# A nanobody against the AMP-binding protein of Mediterranea massiliensis

Target sequence, possibly one domain of the protein: MKKKNDADMLAVIARASNCHAMRPALVLDDRTYTYQELFGLAGSICETLRNLKEDIIGITAENCIETYASILAVLFSGKTYVMLHPDYPAERNCRIARQSGIGLLLYRHCPKFCVNGNRIQL

Starting nanobody (VHH): QVQLVESGGGSVQAGGSLRLSCAASGSDFITFYMGWYRQAPGKQRELVAAISLSGRTNYADFVKGRFTISRDNAKNTVYLQMNSLKPEDTAVYYCKALVLTITETLVIEDYWGQGTQVTVSS

Modelled complex:
Amino acid sequence: MKKKNDADMLAVIARASNCHAMRPALVLDDRTYTYQELFGLAGSICETLRNLKEDIIGITAENCIETYASILAVLFSGKTYVMLHPDYPAERNCRIARQSGIGLLLYRHCPKFCVNGNRIQL
Amino acid sequence: QVQLVESGGGSVQAGGSLRLSCAASGSDFITFYMGWYRQAPGKQRELVAAISLSGRTNYADFVKGRFTISRDNAKNTVYLQMNSLKPEDTAVYYCKALVLTITETLVIEDYWGQGTQVTVSS
Repeated sequence: MKKKNDADMLAVIARASNCHAMRPALVLDDRTYTYQELFGLAGSICETLRNLKEDIIGITAENCIETYASILAVLFSGKTYVMLHPDYPAERNCRIARQSGIGLLLYRHCPKFCVNGNRIQL
Repeated sequence: QVQLVESGGGSVQAGGSLRLSCAASGSDFITFYMGWYRQAPGKQRELVAAISLSGRTNYADFVKGRFTISRDNAKNTVYLQMNSLKPEDTAVYYCKALVLTITETLVIEDYWGQGTQVTVSS
């Protein structure tokens, strides 16, 4: 997928946040989150990421608003994300992290695998 | 392109109150984060208060409950209600916003207002 097509999709989502701030954006475990809630969290993560030099960001794939907000924040910051999955064996996640060059891991719940570099609990 | 315009500065006696406003204007943008910084002569610019898109606030320790930050997301405007003003609050107050500009390439940038003078006399 070319950068322009990704930017077009992100622009649509961002405009939805402007037009529909209090409407449902995400439903997880019977909890409904509005665009304002999702983008508020994404914006906070953006502020954190802007102060950091790391360009390749690991995200632990958890079924929570933090995972989705992290994806948005990384993309809005012009950085690259790599998903790590808690259900994979630890050595597989460690290998993916090493090979991908992850310098920072974003997570909600403490993972059972190790990543070289910094870690930020969301 | 986004512009920040402050208003509400001026001179008051100690114990008085002022309300600062900062409106963000432009096309196709999201203000993830808005806040107020201040700079007294010969000093570094310092955070006063900040508020996220979702309404979470952060205050500098010297505020001690005297100032209240709020925002109107529909107007892209942030307010700082300053009560119980002291001479040491004298400074130029600057509005700052972390802005996602929704263009062909989504861009995150800091924008600053021109500053508004607050003077508190004994």

The site lay on the target's helices, where Ala11, Ala14, Phe39, Gly43 and Phe76 formed a nonpolar surface bordered by Arg15, Glu47 and Arg50. The binder covered it mainly with CDR1 and CDR3.

All structures were models, and every outcome was predicted from them rather than measured. Numbering is sequential along each chain, and every replacement was in the binder.

## The nonpolar patch and its borders

The first mutant changed aspartate 28 to asparagine in CDR1 and ranked far worse than the starting design. Asp28 had formed a salt bridge with the target's Arg15, whereas the mutant could not be placed reliably. Asparagine is similar in size but neutral, so the charge probably mattered.

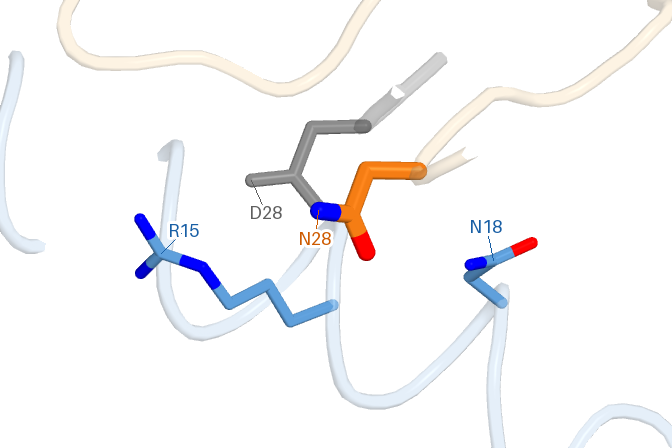
Aspartate 28 to asparagine, with the old side chain gray, the new one orange and the target's Arg15 and Asn18 blue. These views use one predicted model apiece and draw its polar contacts as dashes; the text follows the consensus of the predictions, so the two can differ.

With phenylalanine 32 to isoleucine in CDR1, computed binding went down sharply. The ring had rested against the target's Phe39, Gly43 and Phe76, and no dependable complex emerged with isoleucine. A shorter, branched chain may not fill the space over a glycine as a flat ring does.

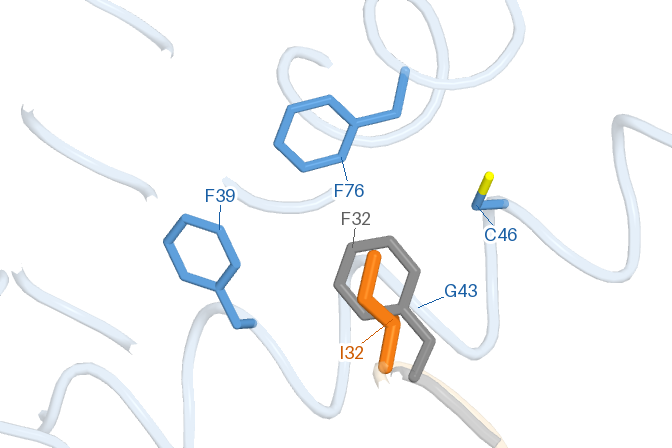
Phenylalanine 32 to isoleucine, with the target's Phe39, Gly43, Cys46 and Phe76.

Changing leucine 100 to glutamate in CDR3 ranked far worse. Leu100 had leaned on the target's Phe76, and the mutant's position was uncertain. Burying a carboxylate against that nonpolar ring was probably costly.

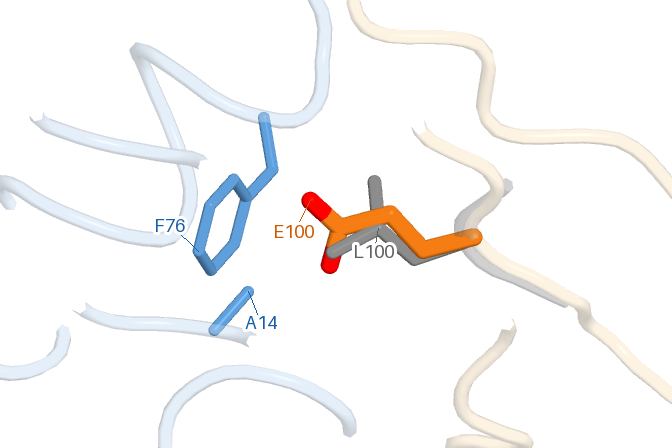
Leucine 100 to glutamate, overlaid on the earlier pose, with the target's Ala14 and Phe76.

One mutant combined phenylalanine 29 to aspartate, serine 54 to arginine and leucine 98 to tyrosine, one in each CDR. Computed binding went far down. Phe29 had made a backbone hydrogen bond to the target's Asn18, Ser54 had grazed its Gln36 and Gly40, and Leu98 had lain along its Glu47 and Arg50. No trustworthy pose remained, and no single replacement could be blamed.

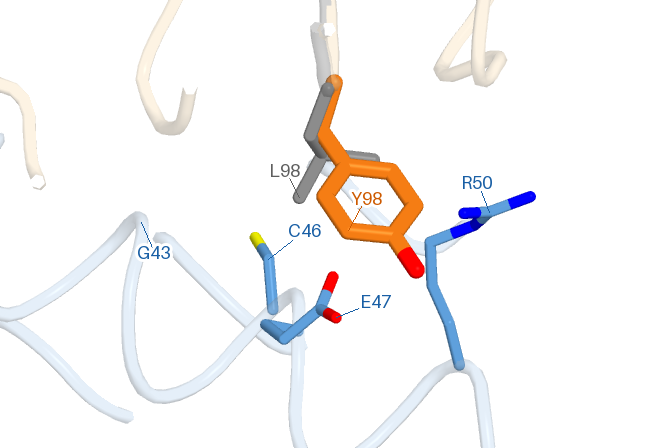
Leucine 98 to tyrosine, overlaid on the earlier pose, with the target's Gly43, Cys46, Glu47 and Arg50.

Isoleucine 102 to methionine, in CDR3, ranked worse. Ile102 had sat against the target's Ala11, Ala14 and Arg15, but methionine found no lasting contact. The binder shifted, and its Leu106 left the target's Ala7. This surface seemed to suit a compact side chain over a flexible one.

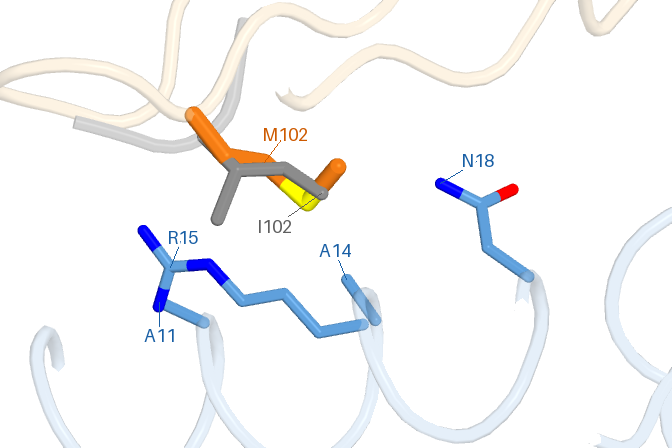
Isoleucine 102 to methionine, with the target's Ala11, Ala14 and Arg15.

Phenylalanine 32 to alanine and tyrosine 33 to proline in CDR1, with threonine 103 to glycine in CDR3, ranked far worse and gave no convincing complex. Tyr33 had only brushed the target's Glu47, and Thr103 had lacked a regular partner. Losing the Phe32 ring was a plausible cause, though proline and glycine could also have disturbed the loops.

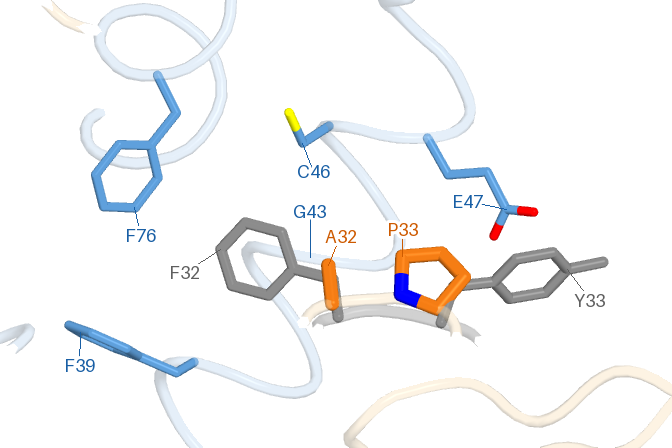
Phenylalanine 32 to alanine and tyrosine 33 to proline, with the target's Phe39, Glu47 and Phe76.

When tyrosine 33 was changed to arginine, computed binding went up. Arg33 turned the glancing contact with the target's Glu47 into packing and a salt bridge, while the binder's Asp28 gained packing against the target's Arg15. Pairing opposite charges likely explained the gain. This mutant became the running best.

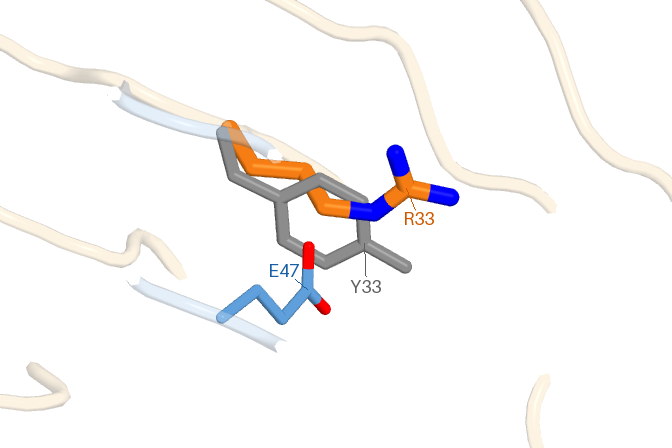
Tyrosine 33 to arginine, with the target's Glu47.

## Around the target's Phe39 and Phe76

Isoleucine 30 to leucine in CDR1, with isoleucine 108 to tyrosine and aspartate 110 to asparagine in CDR3, ranked far worse than the running best. Ile30 had touched the target's Ala14 and Phe39, Ile108 had covered its Cys46 and Phe76, and Asp110 had formed a salt bridge with its Arg50. The mutant had no reliable placement, and altered shape could not be separated from lost charge.

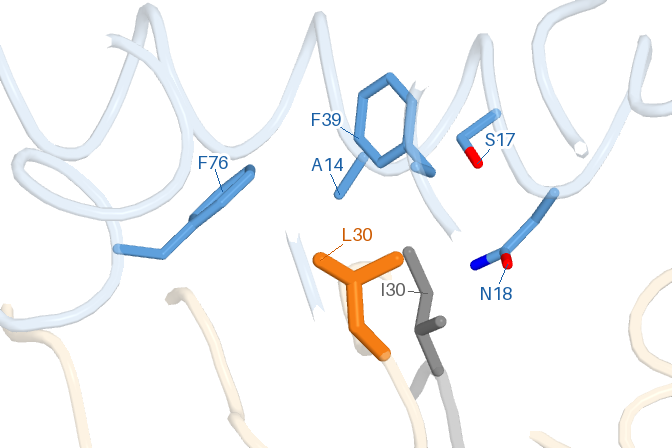
Isoleucine 30 to leucine, with the target's Ala14, Asn18 and Phe39.

Phenylalanine 32 to arginine sent computed binding steeply down. In the running best, the ring met the target's Gly43, Cys46 and Phe76; with arginine, the pose was unresolved. That surface presumably offered nothing to offset a buried charge.

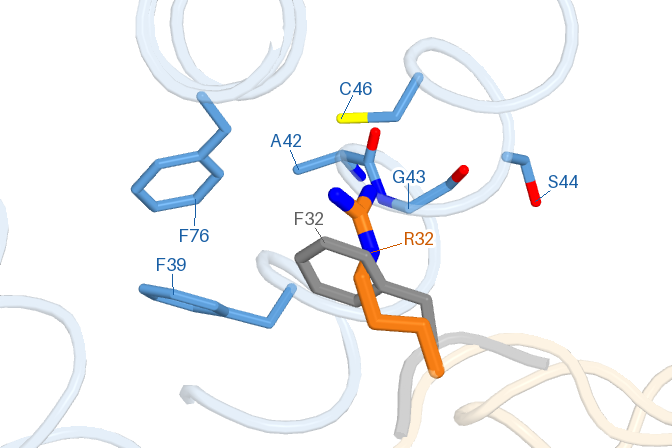
Phenylalanine 32 to arginine, overlaid on the earlier pose, with the target's Phe39, Gly43, Cys46 and Phe76.

The mutant carrying phenylalanine 32 to valine ranked far worse. Valine reached only the target's Phe76. The binder moved, losing Asp28's packing, Arg33's salt bridge and framework Asn73's hydrogen bond with the target's Arg15, Glu47 and Gln36, respectively. An undersized side chain here apparently unsettled the wider interface.

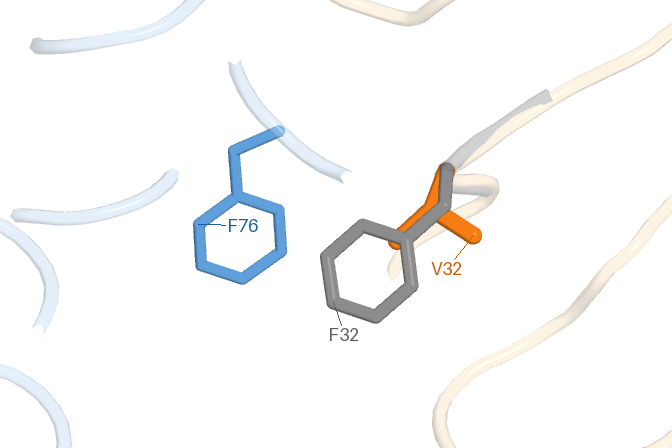
Phenylalanine 32 to valine, with the old binder overlaid on the new pose beside the target's Phe76.

Together, isoleucine 30 to arginine, phenylalanine 32 to leucine and leucine 53 to proline ranked far worse. All three original side chains had lain on the nonpolar patch, with CDR2's Leu53 against the target's Phe39 and Gly40, and the mutant yielded no credible complex. The new charge, the missing ring or the stiffened backbone could each have contributed.

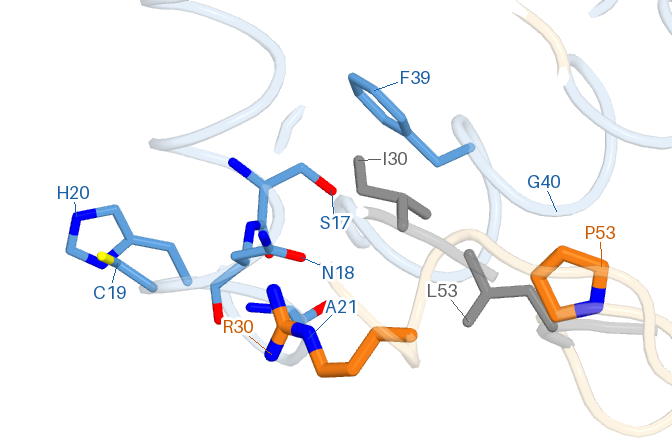
Leucine 53 to proline and isoleucine 30 to arginine, overlaid on the earlier pose, with the target's Ser17, Asn18, Phe39 and Gly40.

After leucine 100 was changed to phenylalanine, computed binding went down a long way. The ring kept the target's Phe76 and added its Leu10. However, the binder's Ile102 traded the target's Ala14 and Arg15 for Ala7 and Leu10, and the binder's Asp28 lost its packing against Arg15. The added bulk seemed to displace useful contacts.

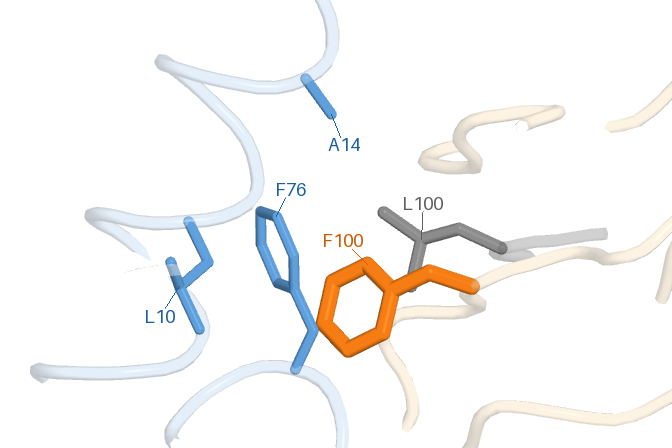
Leucine 100 to phenylalanine, with the target's Leu10, Ala14 and Phe76.

## The far side of CDR3, and CDR1

With leucine 106 to threonine, valine 107 to serine and glutamate 109 to lysine, all in CDR3, computed binding went up. Thr106 kept leucine's contacts with the target's Leu10, Ala11 and Phe76. Ser107 skimmed Phe76, where valine had lacked a stable partner, and Lys109, like the glutamate, only grazed the target's Arg50.

Elsewhere, the binder's Phe32 regained the target's Phe39, Thr103 made a backbone hydrogen bond to the target's Arg15, and Thr105 reached the target's Ala7, although Asn73 lost its bond to the target's Gln36. The loop may have settled more favorably, but no replacement could be credited alone. All three joined Arg33 in the running best.

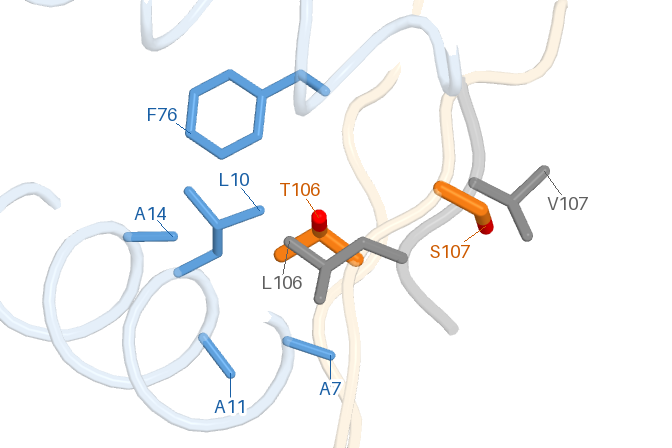
Leucine 106 to threonine and valine 107 to serine, with the target's Ala7, Leu10, Ala11 and Phe76.

Combining phenylalanine 29 to proline, leucine 98 to valine and leucine 100 to isoleucine ranked far worse and left the pose in doubt. Phe29 had supplied the backbone hydrogen bond to the target's Asn18, and the leucines had covered the target's Glu47, Arg50 and Phe76. Either a constrained backbone or altered branching might have spoiled the fit.

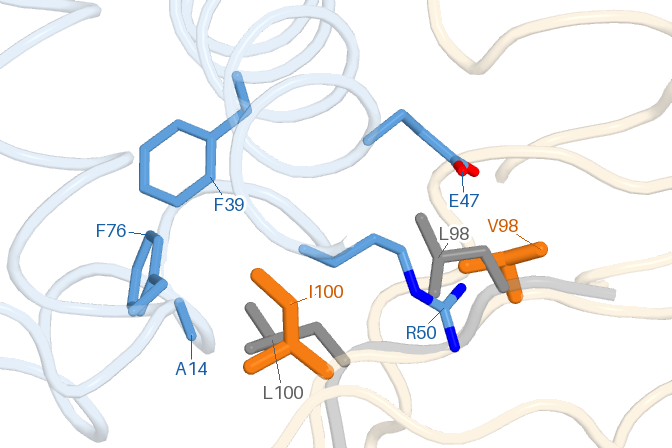
Leucine 98 to valine and leucine 100 to isoleucine, with the target's Glu47, Arg50 and Phe76.

Isoleucine 108 to leucine ranked better and was carried into the running best. Leu108 kept the target's Cys46 and Phe76, added its Ser77, and exchanged packing against its Arg50 for a backbone hydrogen bond. Moving the branch one carbon outward probably let a side chain of the same size fit more snugly.

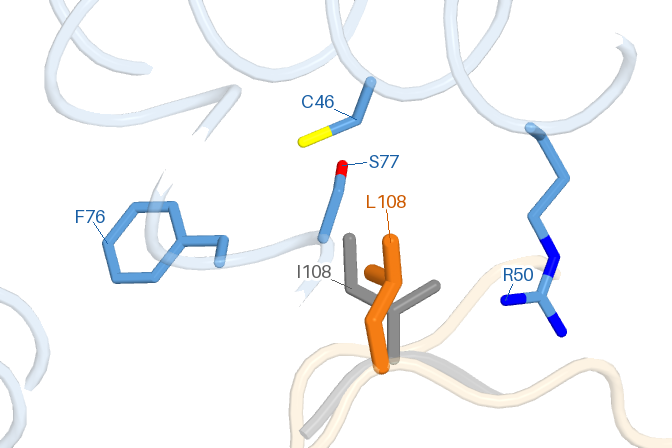
Isoleucine 108 to leucine, with the target's Cys46, Arg50, Phe76 and Ser77.

For isoleucine 30 to tyrosine, leucine 100 to methionine and lysine 109 to aspartate, computed binding went down markedly. Tyr30 retained the target's Ala14, Asn18 and Phe39 and added packing and a hydrogen bond with its Ser17. Met100 still met the target's Phe76, and Asp109 hardly reached its Arg50. But the binder shifted: Leu98 left the target's Cys46, and Ile102 again abandoned the target's Ala14 and Arg15 for Ala7 and Leu10. That displacement, whichever replacement caused it, may have outweighed the new bond.

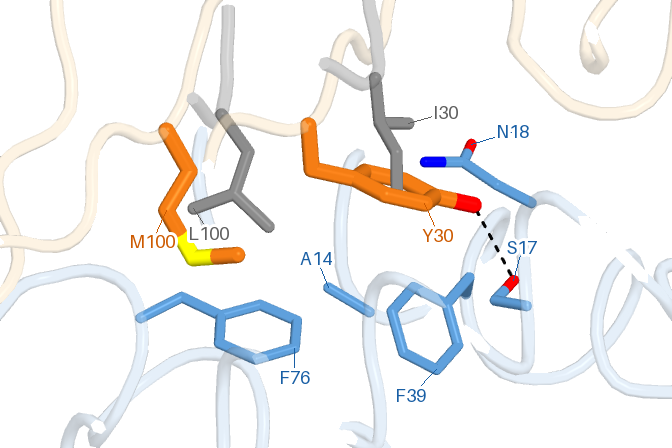
Isoleucine 30 to tyrosine and leucine 100 to methionine, with the target's Ser17, Asn18, Phe39 and Phe76.

Phenylalanine 32 to tyrosine ranked far worse. Phe32 had nestled among the target's Phe39, Gly43, Cys46 and Phe76, whereas the mutant could not be positioned with any certainty. The added hydroxyl likely lacked room or a polar partner.

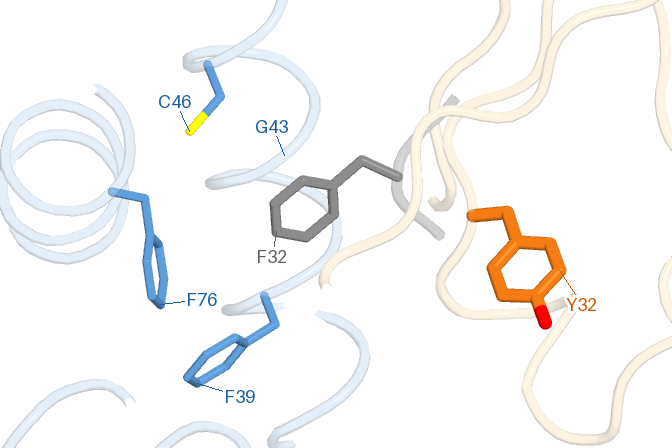
Phenylalanine 32 to tyrosine, with the target's Phe39, Gly43, Cys46 and Phe76.

## The whole interface

The best design carried Arg33, Thr106, Ser107, Leu108 and Lys109. It ranked far better than the start, and its interface was predicted with confidence.

Final sequence: QVQLVESGGGSVQAGGSLRLSCAASGSDFITFRMGWYRQAPGKQRELVAAISLSGRTNYADFVKGRFTISRDNAKNTVYLQMNSLKPEDTAVYYCKALVLTITETTSLKDYWGQGTQVTVSS

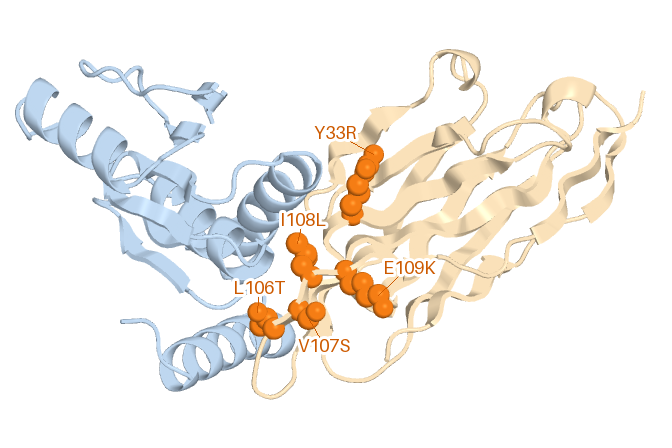
The final complex, with the target pale blue, the binder pale orange and the side chains that differ from the start as orange spheres.

The predictions favored a closely fitted nonpolar center on the binder: phenylalanine at 32 over the target's Gly43, leucines at 100 and 108 against its Phe76, and isoleucine at 102 on its Ala11, Ala14 and Arg15. The binder's Ile30, Leu53, Leu98 and Thr106 extended that surface, though those positions were only changed in combinations.

At the edges, the models favored complementary charges, with the binder's Asp28, Arg33 and Asp110 facing the target's Arg15, Glu47 and Arg50, respectively; the last pair was never tested alone. They argued against neutralizing Asp28, putting a negative charge or a ring at 100, lengthening 102 to methionine, or making Phe32 smaller, charged or even one hydroxyl larger.